The starting design was an antibody Fv modelled against a putative Se/S carrier protein-like domain-containing protein from Oscillospiraceae. All binding effects here are presumably reasonable guesses, since structures and outcomes alike were computed, not measured.

Target: MLEKRKWLLLTFYTTAGVMALERTCTQAGLPGRIVPVPRSITADCGMAWRCEPSLRQQVVPLADPNEVMGIYELEI

Starting heavy (VH) and light (VL) chains: VH: QVQLVQSGAEVKKPGSSVKVSCKASGYTLSGRHMHWVRQAPGQGLEWIGYIFPSYGSTEYNQNFKDKATITADESTNTAYMELSSLRSEDTAFYFCARGGSALAYWGQGTTVTVSS VL: DIQLTQSPSSLSASVGDRVTMSCKSSQSDNGNLLIEYYYAWYQQKPGKAPKLLIYWADILQSGVPSRFSGSGSGTDFTLTISSLQPEDIATYYCHQGHNRPTFGGGTKLEIK

Backbone model:
């Protein structure tokens, strides 16, 4: 049985938006991954930045509020 | 730079309808939520609804479900809000605004006056 | 739908004063959602569109003076002006932007 983990997820309007956060986080040494948005959030295709919840205070301020659609903490 | 320019003031009779436009520049309308907000004279802000054109989705405040219809024309990068069966209580300023969880960009507002 | 209750409804203060106003939400939790990241504050002057001051509860919008700050979590959010200036005369609205957005009733700020 695979055990689900809690993740911080920032969902984005565009691929360019999530890639910009990826660049900023990589430059700051903040690990994460671009993943598809889970269907539990939306039926439509979309991309998210997924990282450890403990990085919230460091990652969220780096994101552009005009590119972020939503911010979640969820088990995947 | 992002700019939202709304159509001009309207004076309407009760029972008629009005369609307010919001022309976006500096970004592509279809990829963002466009919200509409009402402010009656001397009153606070009231959210009407939004459209997200690329997903073809709309959402409305329950108080406006039978009053407002929000549409978009991607070819002209313009959003619209139509108010039907106008009553004096619909007299207000109407704003379009772009954003996600926070509304960073606002149109200048359109006054709609409903009087007999 | 989430109701936002702002207090006080009006406030009078002197130039240089520290001013605070509050916004209380009828709902504090939505499961997986970090609800504080949907709260914002707006300044509105007569005849003008609202201007975003604070987003995600406590992050200052670009171009907004640093005397403005936001705080809060759960159901309680606060806007603070550390040293009131004459140009801060306005009505201030809190806003939650999740699902079906709502606004508070506003706090009208005046100079004594």
């Amino acid at each position: 049985m695979l055990e689900k983990r809690k993740w911080l997820l920032l969902t984005f309007y565009t691929t360019a938006g999530v890639m910009a956060l990826e660049r900023t986080c990589t430059q700051a040494g903040l690990p994460g991954r671009i993943v598809p948005v889970p269907r539990s959030i939306t039926a439509d295709c979309g991309m998210a930045w997924r990282c450890e919840p403990s990085l919230r205070q460091q990652v969220v301020p780096l994101a552009d509020p005009n590119e972020v659609m939503g911010i979640y903490e969820l088990e995947i | 730079q992002v700019q939202l320019v709304q159509s001009g003031a309207e004076v309407k009779k009760p029972g008629s309808s009005v369609k307010v436009s919001c022309k976006a520049s500096g970004y592509t309308l279809s990829g963002r939520h466009m919200h509409w907000v009402r402010q009656a004279p001397g009153q606070g802000l009231e959210w009407i609804g939004y459209i997200f054109p690329s997903y073809g989705s709309t959402e409305y405040n329950q108080n406006f479900k039978d009053k407002a219809t929000i549409t978009a024309d991607e070819s002209t990068n313009t959003a619209y809000m139509e108010l039907s069966s106008l009553r004096s209580e619909d007299t207000a300023f109407y704003f379009c605004a772009r954003g996600g969880s926070a509304l960073a960009y606002w149109g200048q507002g359109t006054t709609v006056t409903v009087s007999s | 739908d989430i109701q936002l209750t702002q207090s006080p409804s009006s406030l009078s203060a002197s130039v240089g004063d520290r001013v605070t106003m509050s916004c209380k939400s009828s709902q504090s939790d939505n499961g997986n959602l970090l609800i504080e990241y949907y709260y914002a504050w707006y300044q509105q002057k007569p005849g003008k569109a609202p201007k975003l001051l604070i987003y995600w509860a406590d992050i200052l919008q670009s171009g907004v003076p640093s005397r403005f700050s936001g705080s809060g979590s759960g159901t309680d959010f606060t806007l603070t002006i550390s040293s009131l200036q004459p140009e801060d005369i306005a009505t201030y609205y809190c806003h939650q932007g999740h699902n079906r957005p709502t606004f508070g009733g506003g706090t009208k700020l005046e100079i004594k």

Numbering is sequential along each chain, not a standard antibody scheme. The heavy chain sat on the target's loops: heavy Arg32, His33 and Phe52 surrounded target Tyr13, and heavy Tyr55 reached target Asp44. Light CDR-L1 ran along the target strand from Gly70 to Leu74, while light Trp56 and its neighbours covered target Val60, Pro61 and Pro65.

## Round 1: light 34 and 99

Changing light leucine 34 to aspartate and light asparagine 99 to leucine lowered predicted affinity. Leu34 had packed against target Tyr72 and Glu73, whereas Asp34 only grazed target Arg56 and Glu73, and light Asn32 lost its backbone hydrogen bond to that glutamate. A short, acidic side chain may fit poorly there. Position 99, in CDR-L3, made no lasting contact either way.

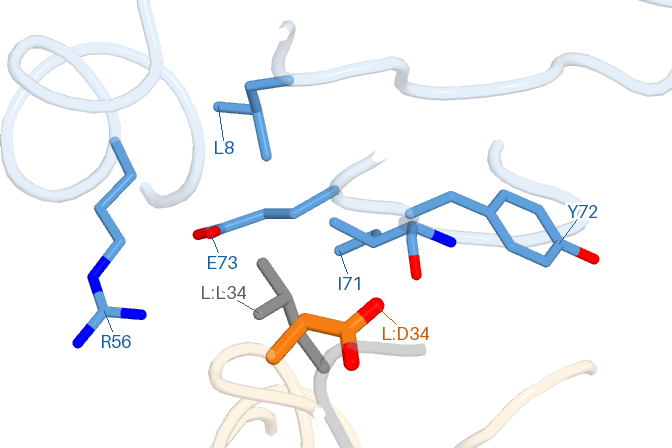
Light leucine 34 to aspartate near target Arg56, Tyr72 and Glu73, with the old side chain gray, the new one orange and target residues blue. Here and below, any dashes link polar atoms that lie close in one sampled model; some don't hold up in repeat predictions, and the text doesn't count them.

## Round 2: light 33 and 37

Light leucine 33 to glutamate and light tyrosine 37 to glutamate were together predicted to be harmless, but no help. Glu33 still lay against target Tyr72. Tyr37 had packed on target Arg56, Val60 and Ile71; Glu37 kept Ile71 and formed a salt bridge with Arg56, perhaps offsetting the lost packing. The starting design remained the current lead.

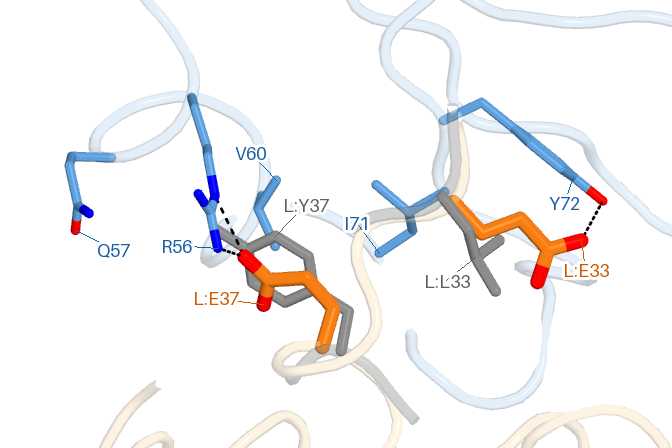
Light leucine 33 and tyrosine 37, each to glutamate, with target Arg56, Val60, Ile71 and Tyr72.

## Round 3: heavy 33

With heavy histidine 33 to phenylalanine, the design ranked far worse. This CDR-H1 histidine had hydrogen-bonded to target Tyr13 and packed on both it and target Met69. The variant could not be placed reliably on the target. Phenylalanine is larger and lacks ring nitrogens, so crowding or the missing hydrogen bond could be responsible.

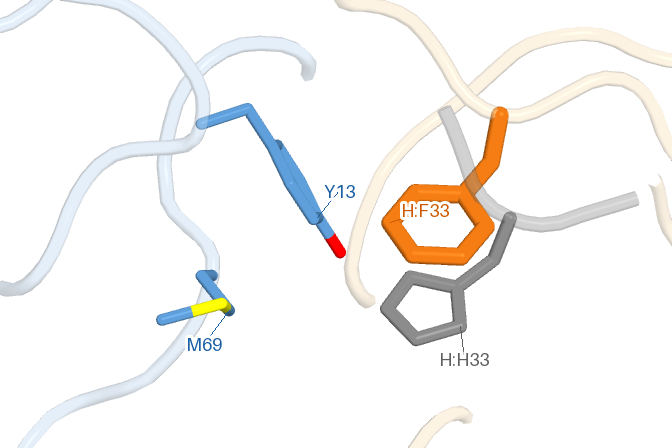
Heavy histidine 33 to phenylalanine beside target Tyr13 and Met69.

## Round 4: heavy 32 and light 36

Heavy arginine 32 to lysine plus light glutamate 36 to tryptophan was predicted to diminish binding severely. Arg32 had packed on target Tyr13, hydrogen-bonded to the target Asn66 backbone and paired with target Glu67. Glu36 had formed a salt bridge with target Arg56. No dependable binding geometry emerged, and the two effects could not be separated.

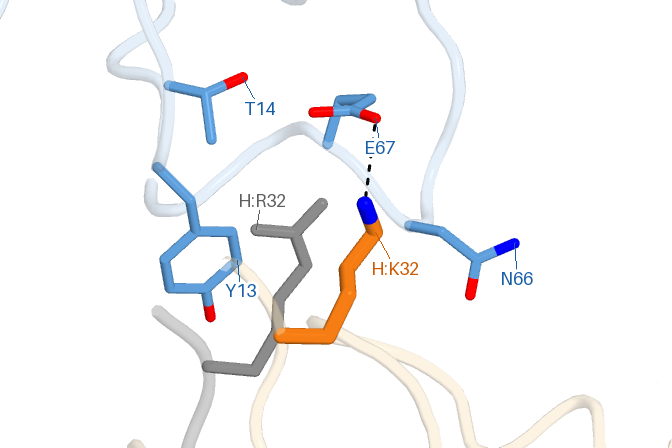
Heavy arginine 32 to lysine near target Tyr13, Asn66 and Glu67.

## Round 5: heavy 55

Heavy tyrosine 55 to arginine was predicted to boost binding. The CDR-H2 tyrosine had rested on target Asp44 and hydrogen-bonded to the target Cys45 backbone. Arginine gave up that bond but added a salt bridge to Asp44 and packing on target Met69. A long, positive side chain apparently suits this acidic loop. This became the current lead.

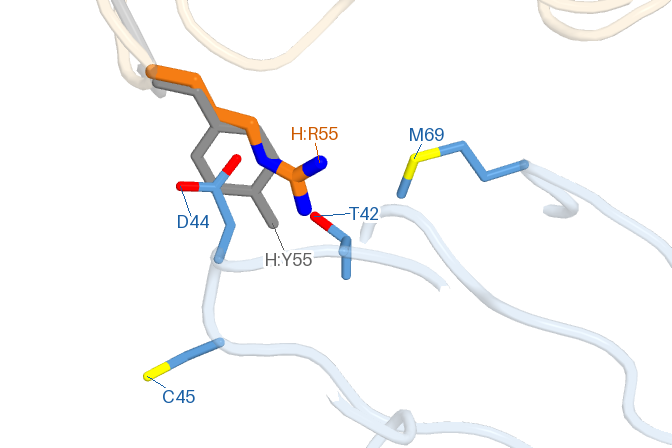
Heavy tyrosine 55 to arginine among target Asp44, Cys45 and Met69.

## Round 6: heavy 105 and light 34

The variant with heavy tyrosine 105 to arginine and light leucine 34 to phenylalanine was expected to be a weaker binder. Phe34 added packing on target Arg56 and Ile71, plus a backbone hydrogen bond to Ile71. However, Arg105 dropped the tyrosine's contact with target Asn66, and target Tyr13 lost heavy Arg32's packing and heavy His33's hydrogen bond. The heavy-chain losses may have outweighed the gains.

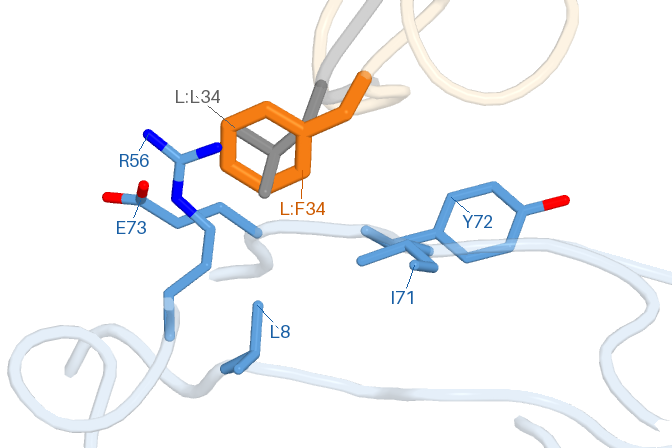
Light leucine 34 to phenylalanine with target Arg56, Ile71, Tyr72 and Glu73.

## Round 7: heavy 52 and light 32

Predicted affinity was far lower after heavy phenylalanine 52 to isoleucine and light asparagine 32 to tyrosine. Tyr32 kept the asparagine's contacts with target Glu73 and Leu74 and added target Tyr72. Ile52 no longer reached target Tyr13, heavy Arg32 also came off it, and heavy Arg55 lost its packing. The heavy side seemed to loosen, though either substitution could have contributed.

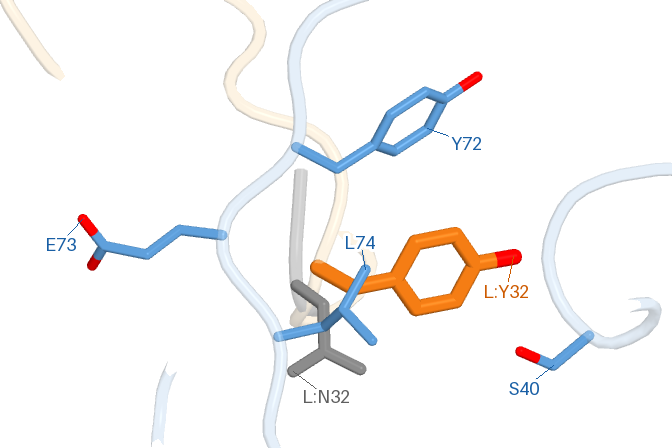
Light asparagine 32 to tyrosine beside target Tyr72, Glu73 and Leu74.

## Round 8: light 33 and 34

Light leucine 33 to isoleucine together with light leucine 34 to isoleucine ranked better. Ile33 stayed on target Tyr72. Ile34 retained target Tyr72 and Glu73, added target Arg56 and made a backbone hydrogen bond with target Ile71. Beta-branched residues favor an extended backbone, which may help CDR-L1 pair with this strand. Both were carried into the current lead.

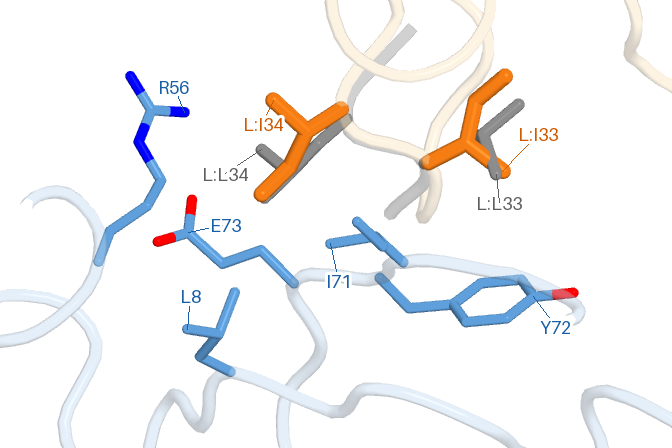
Light leucines 33 and 34, each to isoleucine, along target Arg56, Ile71, Tyr72 and Glu73.

## Round 9: light 35

Light isoleucine 35 to lysine was predicted to be very harmful. Ile35 had no stable target contact, while Lys35 gained packing, a salt bridge and a backbone hydrogen bond with target Glu73. But the Fv shifted, and heavy Arg55 lost target Asp44 and Met69. The new charge pair seemingly came at the expense of the wider fit.

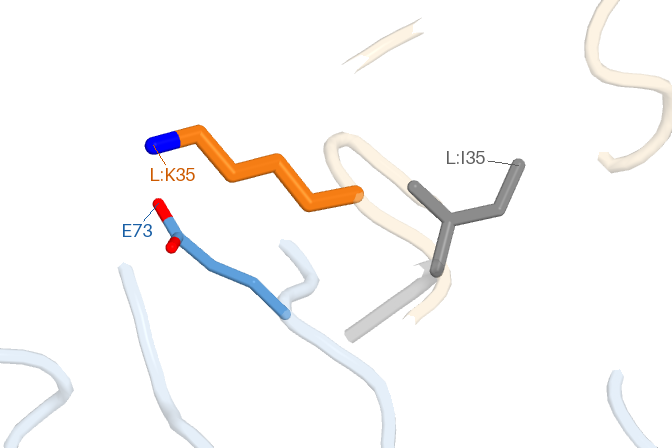
Light isoleucine 35 to lysine at target Glu73, with the old binder laid onto the new pose.

## Round 10: light 99

On its own, light asparagine 99 to leucine left predicted affinity about the same and was not kept. Neither residue engaged the target consistently. This suggests that light Asp34 was the liability in round 1.

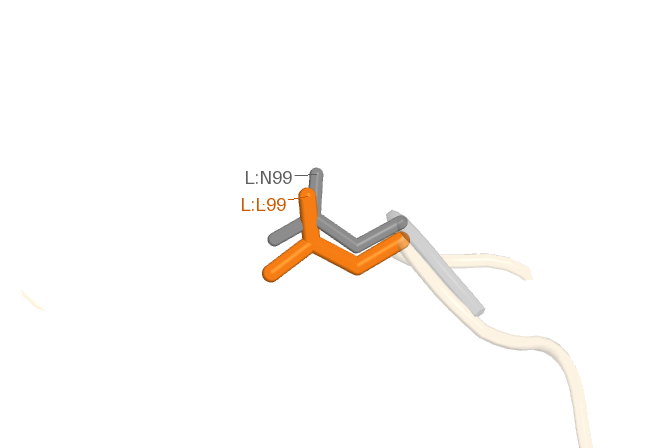
Light asparagine 99 to leucine, with no target residue close enough to draw.

## Round 11: light 37 and 55

Combining light tyrosine 37 to leucine with light tyrosine 55 to alanine gave a design that ranked worse. Leu37 kept target Val60 and Ile71 but lost the packing and hydrogen bond that Tyr37 had with target Arg56. Ala55, a framework position, still touched target Pro65, while heavy Tyr105 left target Asn66. Removing either ring could have been costly.

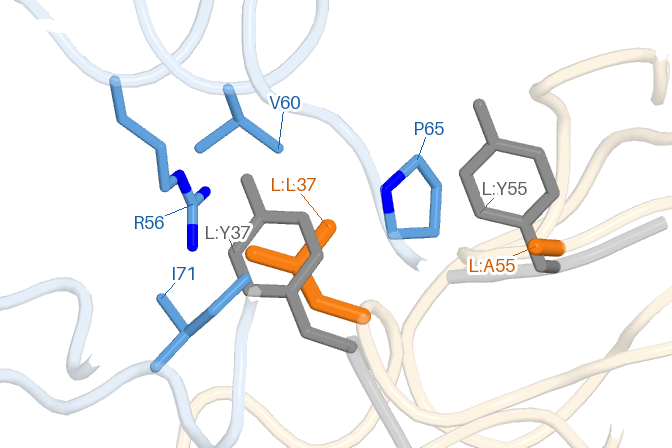
Light tyrosine 37 to leucine and tyrosine 55 to alanine, with target Arg56, Val60, Pro65 and Ile71.

## Round 12: heavy 52 and 104

Heavy phenylalanine 52 to leucine and heavy alanine 104 to leucine made little difference to predicted binding, so the current lead stood. Leu52 lost target Tyr13, and heavy Arg55 lost target Met69. In CDR-H3, Ala104 had only brushed target Asn66, whereas Leu104 packed on target Pro65. Gain and loss may have cancelled.

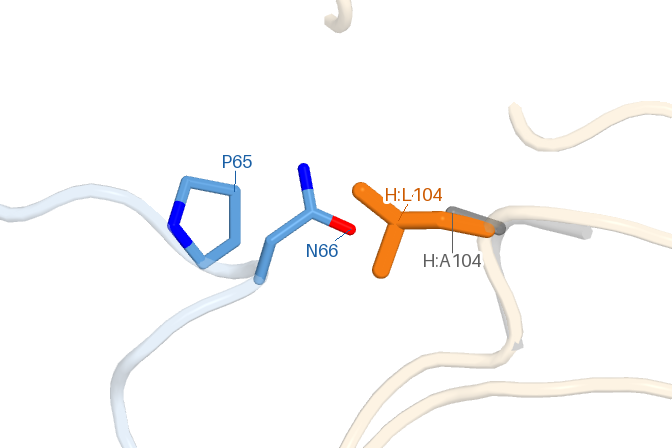
Heavy alanine 104 to leucine near target Pro65 and Asn66.

## Round 13: heavy 101 and light 99

Heavy serine 101 to isoleucine with light asparagine 99 to leucine raised predicted affinity. Ser101 in CDR-H3 had held no persistent contact, but Ile101 packed on target Met69 and Gly70, plausibly covering nonpolar surface that serine could not. Leu99 stayed clear of the target and had been neutral alone, so the isoleucine probably deserves the credit. Both joined the current lead.

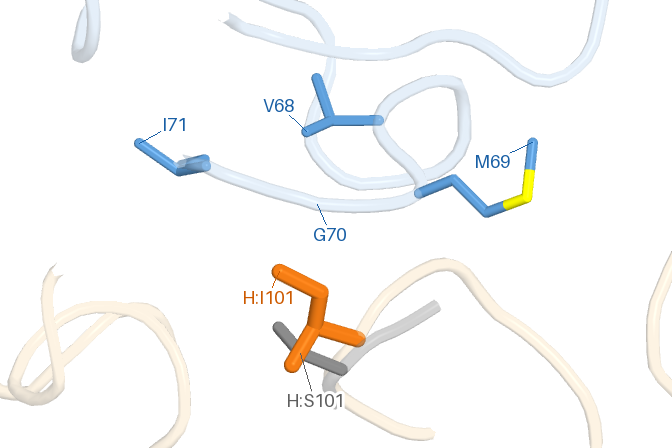
Heavy serine 101 to isoleucine against target Val68, Met69, Gly70 and Ile71.

## Round 14: heavy 32 and 100

A much weaker binder was expected from heavy arginine 32 to phenylalanine plus heavy glycine 100 to arginine. Phe32 kept target Tyr13 but lost the polar links to target Asn66 and Glu67. Arg100 packed on target Tyr13 and Met69, where glycine had only skimmed the surface, and light Ile34 lost its backbone bond to target Ile71. Lost polar anchoring and crowding are both plausible causes.

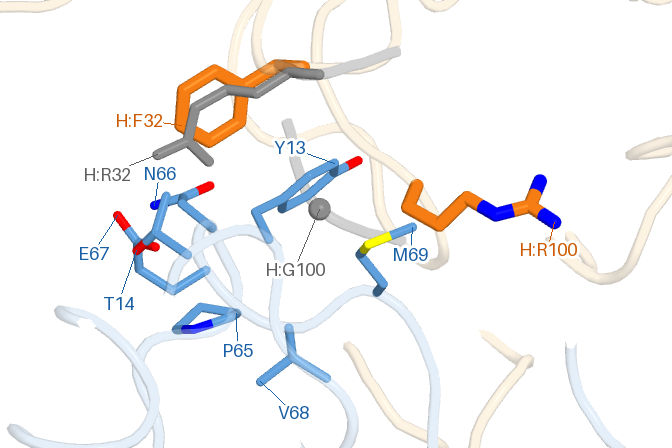
Heavy arginine 32 to phenylalanine and glycine 100 to arginine, around target Tyr13, Asn66, Glu67 and Met69.

## Round 15: light 55

Light tyrosine 55 to leucine sharply lowered predicted affinity. Leucine still touched target Pro65, so that contact does not explain the drop. Farther off, heavy Ile101 gained target Ile71, while light Ile34 lost both its backbone bond to that residue and its packing on target Tyr72. The tyrosine's ring may help set how the Fv sits.

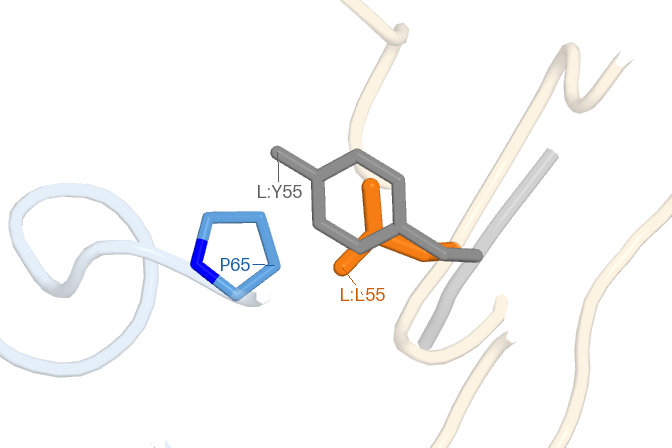
Light tyrosine 55 to leucine beside target Pro65.

## Round 16: heavy 52 and light 32

Heavy phenylalanine 52 to glutamate, paired with light asparagine 32 to tyrosine, was predicted to be harmful. Tyr32 again added target Tyr72, while Glu52 lost target Tyr13. Heavy Arg55 let go of target Asp44, and heavy Arg32 lost its bond to target Asn66. An acid near Asp44 might disturb its charge pairing, but neither substitution was tested alone.

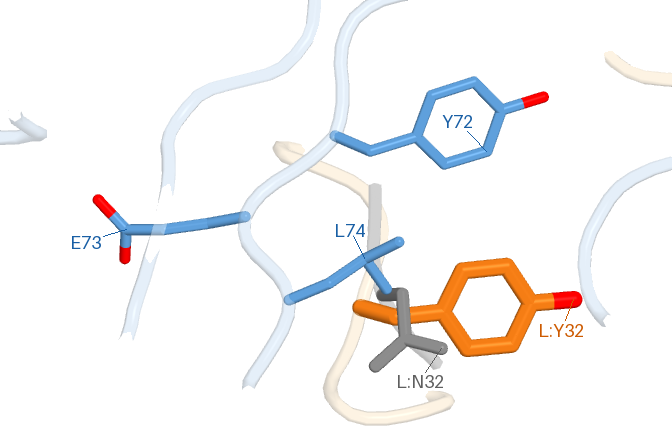
Light asparagine 32 to tyrosine with target Tyr72, Glu73 and Leu74.

## Round 17: heavy 32

Heavy arginine 32 to lysine, this time alone, ranked worse. Lysine preserved the packing on target Tyr13 and the salt bridge with target Glu67, but not the hydrogen bond to the target Asn66 backbone. Light Glu36 gained a salt bridge with target Arg56, apparently without compensating. Arginine's branched guanidinium group can likely serve both polar partners at once.

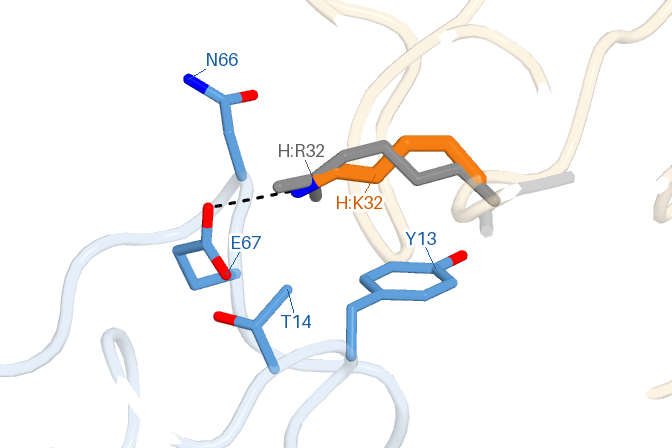
Heavy arginine 32 to lysine among target Tyr13, Asn66 and Glu67.

## Round 18: heavy 52 and light 55

Heavy phenylalanine 52 to leucine with light tyrosine 55 to serine was predicted to diminish binding greatly. Leu52 lost target Tyr13, while Ser55 still touched target Pro65. Heavy Ile101 traded target Met69 for backbone bonds with target Pro65 and Val68, and light Ile34 slipped off target Ile71 and Tyr72. The resemblance to round 15 points toward the missing tyrosine, though Leu52 may share the blame.

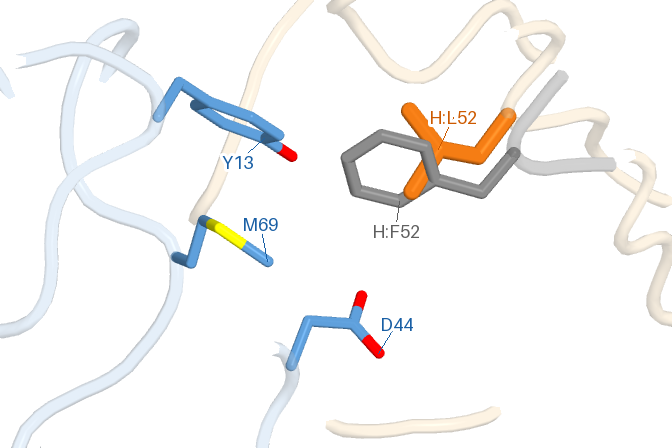
Heavy phenylalanine 52 to leucine near target Tyr13, Asp44 and Met69.

## What the predictions favor

The best design came from round 13 and ranked far better than the start, with a confidently modelled interface. It carried heavy Arg55 and Ile101 and light Ile33, Ile34 and Leu99, the last probably a passenger.

Final design: VH: QVQLVQSGAEVKKPGSSVKVSCKASGYTLSGRHMHWVRQAPGQGLEWIGYIFPSRGSTEYNQNFKDKATITADESTNTAYMELSSLRSEDTAFYFCARGGIALAYWGQGTTVTVSS VL: DIQLTQSPSSLSASVGDRVTMSCKSSQSDNGNIIIEYYYAWYQQKPGKAPKLLIYWADILQSGVPSRFSGSGSGTDFTLTISSLQPEDIATYYCHQGHLRPTFGGGTKLEIK

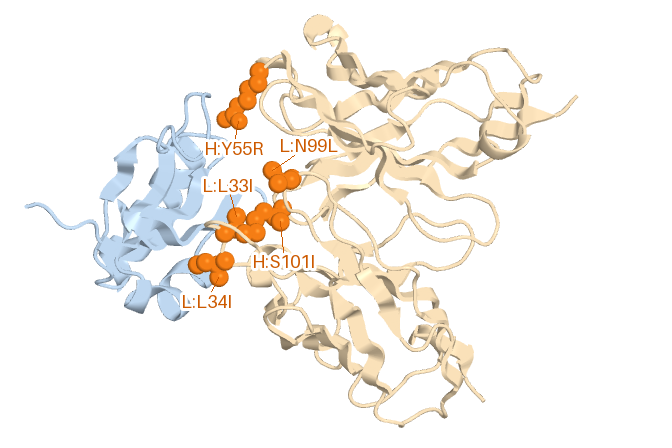
The final complex, with the target pale blue, the binder pale orange and side chains that differ from the start as orange spheres.

On the heavy chain, the predictions favor arginine at 32 for target Asn66 and Glu67, histidine at 33 for target Tyr13, arginine at 55 for target Asp44, and a hydrophobic residue such as isoleucine at 101 for target Met69 and Gly70. Phenylalanine at heavy 52 was the only residue tried there that held Tyr13, though it was never changed alone.

On the light chain, they favor isoleucines at 33 and 34 along the target strand, a residue at 37 that engages target Arg56, and tyrosine at 55 by target Pro65. Light Trp56, never varied, covered the nonpolar patch around target Val60 and Val68.

The predictions argue against lysine at heavy 32 or light 35, phenylalanine at heavy 33, a smaller residue at light 55, and probably aspartate at light 34. New contacts tended not to pay when the heavy chain's hold on the target loops, or the light chain's pairing with the strand, loosened in exchange.